Designing a helical minibinder against a Marinilactibacillus DUF2922 protein

A site that mixes greasy side chains with charged groups and backbone amides poses a double problem: a binder has to cover the nonpolar surface without stranding polar groups away from water. The target here, a DUF2922 domain-containing protein from Marinilactibacillus (possibly one domain of it), offered such a site across helix, strand and loop. All structures and effects on binding described here were computed, and none was measured.

Target sequence: MSTTLELRFKTGEGKSKTLGISQPVMGLDSEVVEAAMQKVVDQNMFEKEGVNLFESIKGARYVTRTVDELFETE

Starting binder, 83 residues: MVEAVYKKFDSVEEGVALYKRARRLVRRARRAFERYAKKHDDEKFSQRVHNLLGIIAEFVERGLLQLAIKIAELLIEEIEERQ

Predicted structure:
């Protein structure tokens, strides 16, 4: 079982950019995370090929994946 | 220091390691910027680097260590691409 904190942004082209933090601290306050993400957006300094990577906030979420193996050879 | 976002015990040792890693990345970013500034004269980019370093320091101070690390890595990459 693994959990990732996904910080999700929209790019200047309307596509998605996600910063993934593995083994994240759990229980982060949403308002704290959003304020921190907004500070990154406000700097408007990360771009690739003329496109701002962090144009606006899309969201933040904990994503947990579990594997319940029924069968594996080897 | 106000401990706004930590989980203790196991995270105490992990927290120290993350703190040291964040500090090391900040130093790397500063050194990369110093090299950049010797060759370039882009005041807007320079101001944005200074602002972002301050934001990273704020994240470290608030215990948002993993975010600070992630943003510092991006900052280093951005500076290095502009050398």
């Amino acid at each position: 079982m693994s959990t990732t904190l996904e910080l999700r942004f929209k790019t200047g082209e309307g596509k998605s950019k996600t910063l993934g933090i593995s083994q994240p601290v759990m229980g982060l306050d949403s308002e704290v995370v959003e304020a921190a993400m907004q500070k990154v957006v406000d700097q408007n300094m990360f771009e690739k090929e003329g496109v701002n990577l962090f144009e606006s906030i899309k969201g933040a979420r904990y994503v947990t994946r579990t594997v319940d193996e029924l069968f594996e050879t080897e | 220091m106000v401990e706004a976002v930590y989980k203790k015990f196991d995270s105490v040792e992990e927290g120290v390691a993350l703190y040291k890693r964040a500090r090391r990345l900040v130093r790397r970013a500063r050194r990369a910027f110093e090299r950049y500034a010797k060759k370039h004269d882009d005041e807007k980019f320079s101001q944005r680097v200074h602002n972002l370093l301050g934001i990273i320091a704020e994240f470290v101070e608030r215990g948002l260590l993993q975010l600070a690390i992630k943003i510092a890595e991006l900052l280093i990459e951005e500076i290095e691409e502009r050398q």

At the start, binder helix 3 laid Phe45 and Leu52 against target Met45, with Leu52 also reaching target Phe46. On binder helix 4, Ile71, Leu74 and Leu75 met nonpolar side chains, while Gln66 and Lys70 hydrogen bonded to the target backbone. Every mutation was in the binder, and each mutant was built on and compared with the template, meaning the best design so far.

L52F+L74I+E78R was expected to reduce affinity. Binder Phe52 added a contact with target Val40, and Arg78 bonded to the backbone of target Glu47, but Ile74 no longer reached target Phe54. The new contacts evidently did not make up for the costs, though no single mutation could be blamed. The starting design remained the template.

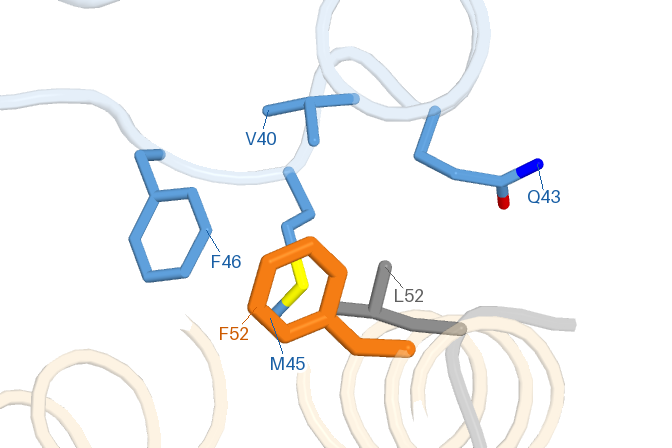
L52F beside target Val40, Gln43, Met45 and Phe46, with the old side chain in gray, the new one in orange and target residues in blue. In every panel, a dashed line is a polar contact in that particular model; the description keeps to bonds found in a majority of the models.

R48S was expected to enhance affinity, and it became the template. On binder helix 3, Arg48 had rested against target Asn44 and Met45 and bonded to the Asn44 backbone. Serine kept the Met45 contact and bonded to the backbone of target Gln43 instead. Elsewhere, binder Arg82 gained a hydrogen bond to the target Met45 backbone, while binder Glu58 lost its salt bridge to target Lys39. A short hydroxyl side chain may have suited this spot because it had less freedom to lose than arginine.

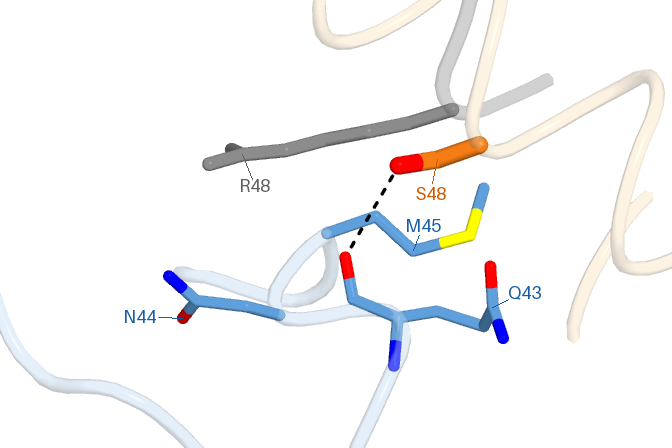
R48S with target Gln43, Asn44 and Met45.

For F45V+L64V+I71W, the expectation was a large reduction in affinity. Binder Val45 only grazed target Met45, whereas Val64 still met target Val32. On helix 4, Trp71 extended beyond target Val40 to Phe9, Leu19 and Phe54. Uncovering Met45 or accommodating the bulky indole may have outweighed that wider reach.

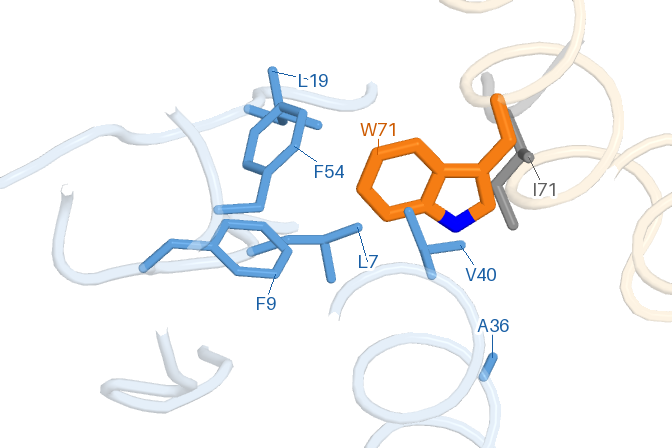
I71W among target Leu7, Phe9, Leu19, Ala36, Val40 and Phe54.

L74A+E81S, both on helix 4, was expected to enhance affinity and was carried forward. Binder Leu74 had touched target Phe46 and Phe54, and alanine kept only Phe46. Position 81 had no lasting contact before or after. Meanwhile, binder Val49 came against target Met45, and binder Glu78 bonded to the backbone of target Glu47. A smaller residue at 74 may have let the helices settle against this loop, but the two mutations were not tested apart.

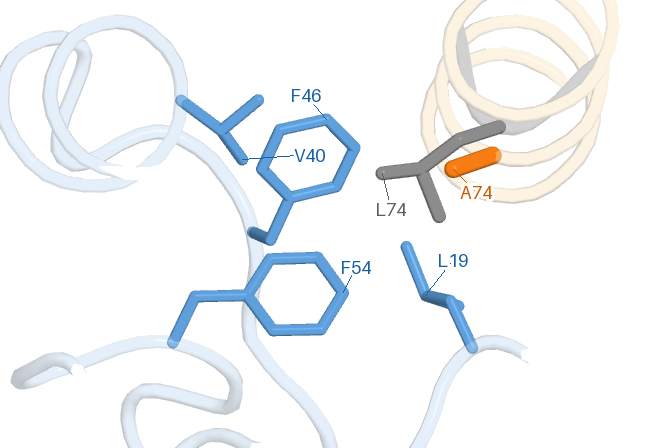
L74A with target Leu19, Val40, Phe46 and Phe54.

K7G+L52H was expected to reduce affinity sharply. Binder position 7, on helix 1, made no stable contact in either form. His52 retained target Met45 and Phe46 but lost Gln43, and the hydrogen bonds from binder Ser48 and Arg82 to the target backbone disappeared. A polar imidazole was plausibly a poor match for this greasy patch, and glycine may also have weakened helix 1.

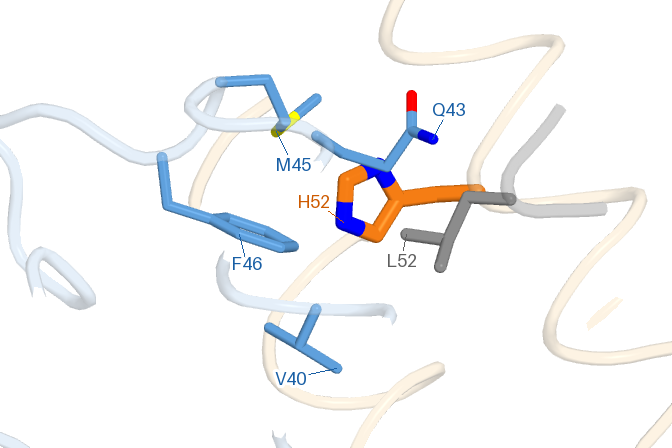
L52H with target Val40, Gln43, Met45 and Phe46.

E78K alone was expected to reduce affinity greatly. Binder Glu78 had lain along target Met45 and Phe46 while bonding to the Glu47 backbone. With lysine, the complex could not be modelled reliably, so there were no new contacts to interpret. One likely factor was that a lysine side chain cannot accept a hydrogen bond as a carboxylate can.

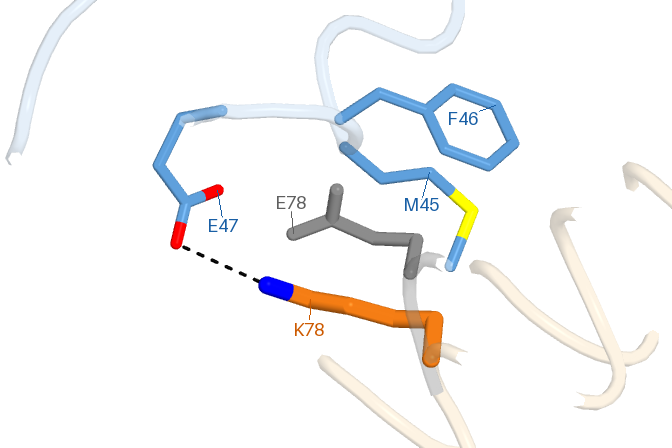
E78K with target Met45, Phe46 and Glu47.

With A4E, affinity was expected to stay about the same. Neither residue at this helix 1 position engaged the target steadily, and the template kept its alanine.

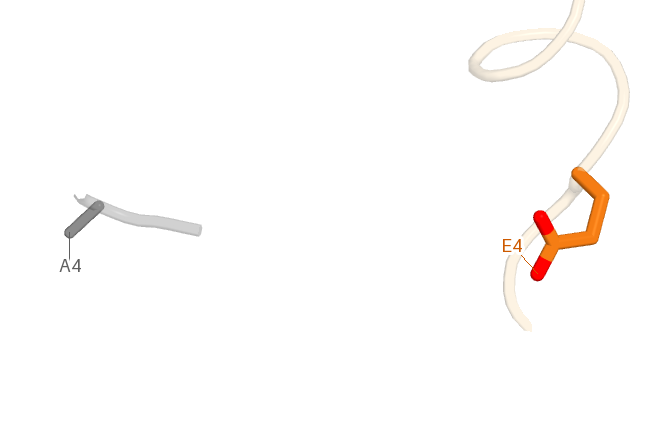
A4E, with the old binder laid onto the new pose and no target residue near enough to draw.

A steep reduction in affinity was predicted for L52F+L64F. Binder Leu52 had nestled against target Gln43, Met45 and Phe46, and the loop residue Leu64 against target Val32. The mutant gave no trustworthy binding arrangement. The rings may have been too bulky, although Phe52, now seen in two unfavorable mutants, was never tested alone.

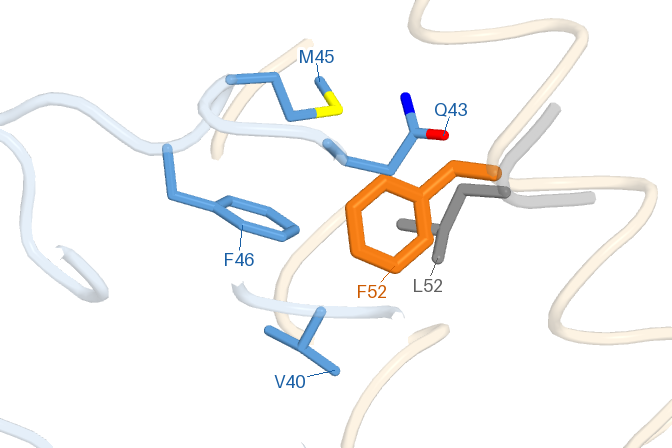
L52F with target Val40, Gln43, Met45 and Phe46.

V2L left the expected affinity essentially unchanged and was not kept. In the loop at the binder's amino terminus, neither valine nor leucine had a persistent partner on the target.

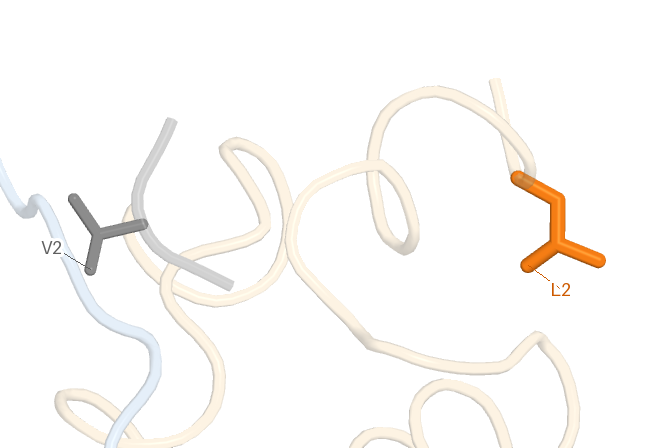
V2L, with the old binder superimposed on the new pose and no target residue within drawing range.

N51T+F59L+R62K, all on helix 3, was expected to enhance affinity and became the template. Binder Thr51 sat against target Gln43, which asparagine had only brushed. Leu59 just skimmed target Ala36, where phenylalanine had covered Ala36 and Lys39. Position 62 traded a faint contact with target Val32 for a place near the like charge of target Lys39. The threonine contact may have helped, but the other changes looked unhelpful, so the contacts did not fully explain the gain.

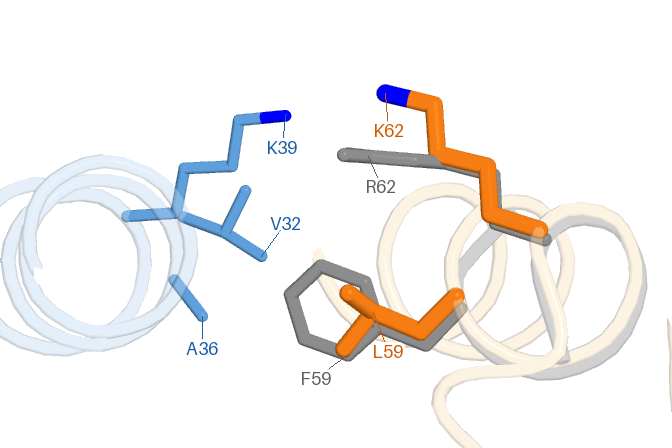
F59L and R62K with target Val32, Ala36 and Lys39.

K8R+T51S+L59F was expected to reduce affinity. Binder loop position 8 touched target Val25 either way. Ser51 replaced threonine's packing against target Gln43 with a hydrogen bond, and Phe59 restored fuller contact with target Ala36. This suggested that Thr51, Leu59 or both had been useful, without separating their effects from that of K8R.

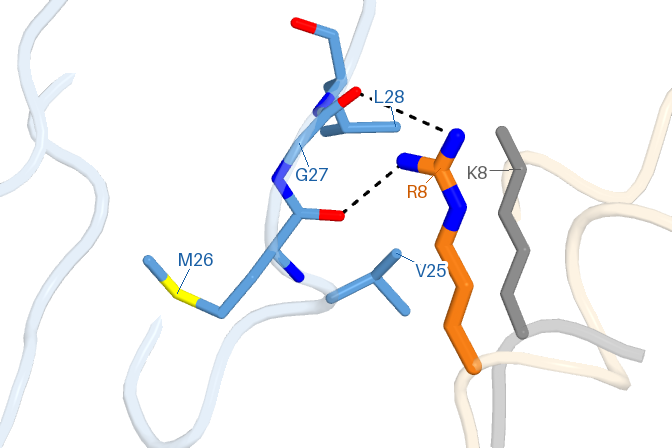
K8R with target Val25, Met26, Gly27 and Leu28.

On its own, L52W was expected to reduce affinity severely. Leucine had fitted against target Gln43, Met45 and Phe46, whereas tryptophan yielded no dependable model of the complex. Taken with the phenylalanine and histidine mutants, this pointed to a space better shaped for a branched aliphatic chain than for a ring.

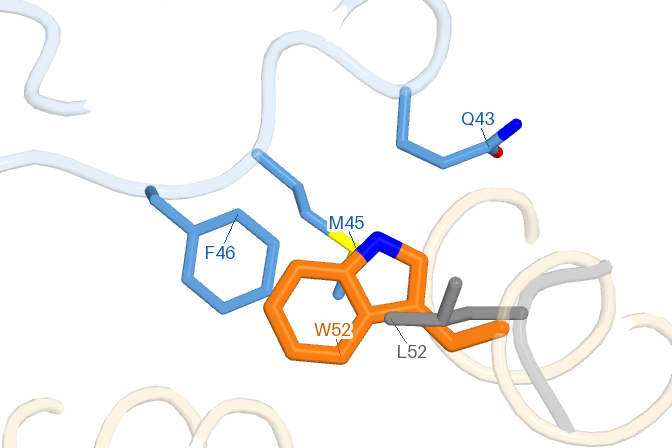
L52W, with the mutant laid onto the earlier design's pose beside target Gln43, Met45 and Phe46.

E58R made no appreciable difference to expected affinity. In this template, binder Glu58 again formed a salt bridge with target Lys39, and arginine had no regular contact. The ion pair apparently contributed little, as often happens when water competes for both charges. Glu58 stayed.

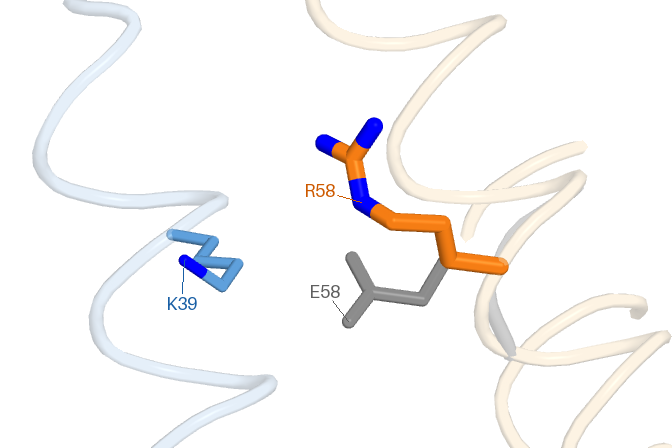
E58R with target Lys39.

For L59S+A74S, affinity was expected to fall a long way. Binder Leu59 had lightly touched target Ala36, and Ala74 had rested on target Phe46. The mutant could not be placed on the target with confidence. Hydroxyls facing nonpolar surface may have been costly to strip of water, at either position or both.

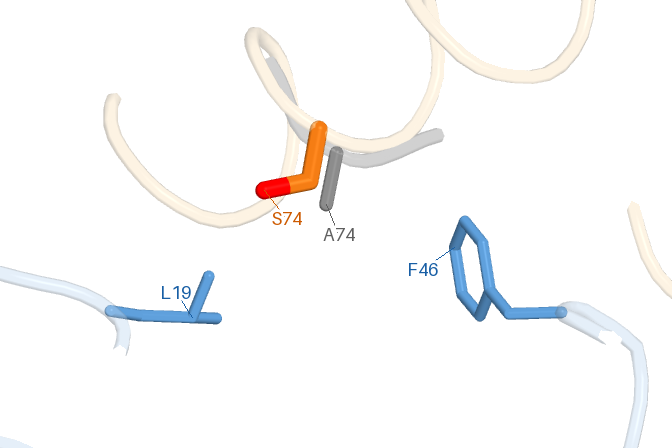
A74S with target Leu19 and Phe46.

E58D+E78Y was expected to reduce affinity substantially. The shorter binder Asp58 scarcely reached target Lys39. Tyr78 looked well connected, touching target Met45, Phe46 and Glu47 and bonding to the backbones of Met45 and Glu47. However, binder Ser48 lost its bond to target Gln43, and binder Val49 and Ala74 lost their packing. The large ring may have made its own contacts at its neighbors' expense.

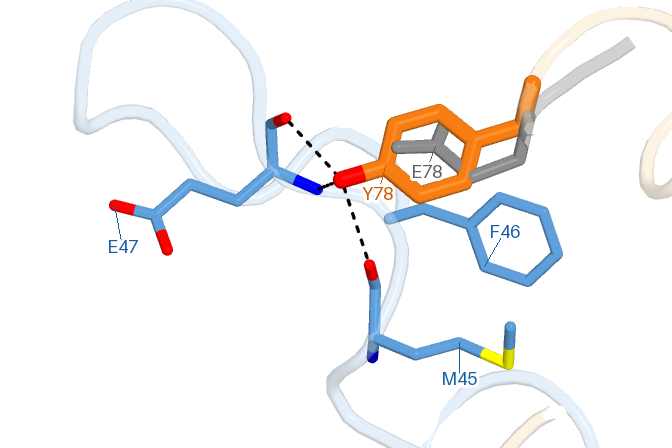
E78Y with target Met45, Phe46 and Glu47.

E78T brought a large expected reduction in affinity. Threonine kept target Phe46 but no longer lay against Met45, and it bonded to the backbone of Met45 in place of Glu47. Binder Ala74 lost target Phe46, and binder Arg82 lost its backbone bond. Glutamate's combination of reach and charge seemed to support the surrounding contacts better.

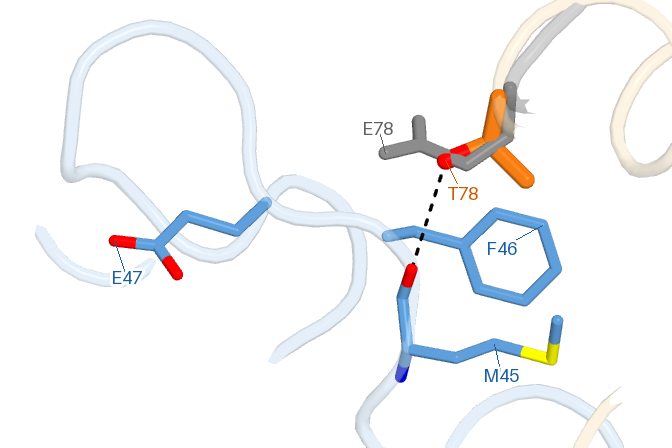
E78T with target Met45, Phe46 and Glu47.

T51H+I71L+L75V was expected to reduce affinity heavily. In the template, binder Thr51 met target Gln43, Ile71 met target Val40, and Leu75 lay at the fringe of target Met45 and Phe46. No credible complex emerged for the mutant, leaving it unclear whether the imidazole or the reshaped aliphatic side chains were responsible.

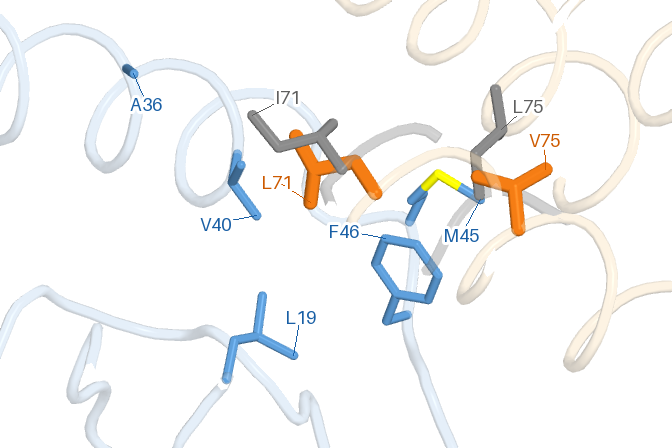
I71L and L75V with target Leu19, Ala36, Val40, Met45 and Phe46.

The best design overall carried R48S+N51T+F59L+R62K+L74A+E81S. Its interface was modelled with confidence, and its predicted affinity was greatly enhanced over the start.

Final sequence: MVEAVYKKFDSVEEGVALYKRARRLVRRARRAFERYAKKHDDEKFSQSVHTLLGIIAELVEKGLLQLAIKIAEALIEEIESRQ

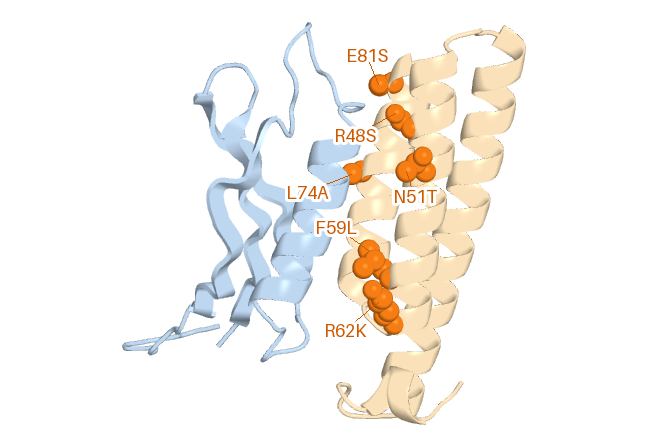
The whole final complex, with the target in pale blue, the binder in pale orange and side chains that differ from the start as orange spheres.

The predictions favored a binder fitted closely around target Met45 and Phe46. The clearest preferences were leucine at binder position 52, glutamate at 78 to reach the target Glu47 backbone, and serine over arginine at 48. Binder Phe45, Val49 and a small Ala74 supplied nonpolar cover, with Thr51 against target Gln43 and Arg82 bonding to the target backbone, although their separate contributions were not isolated. Further along, binder Leu64, Leu67 and Ile71 met aliphatic target residues, while Gln66 and Lys70, which were never mutated, held backbone hydrogen bonds.

The substitutions tried singly at binder positions 2, 4 and 58 mattered little. The predictions disfavored every mutant with a ring at 52 or a replacement at 78, as well as the paired serines at 59 and 74 and both combinations that altered Ile71. They tended to favor side chains that preserved the surrounding fit over larger ones that added contacts of their own.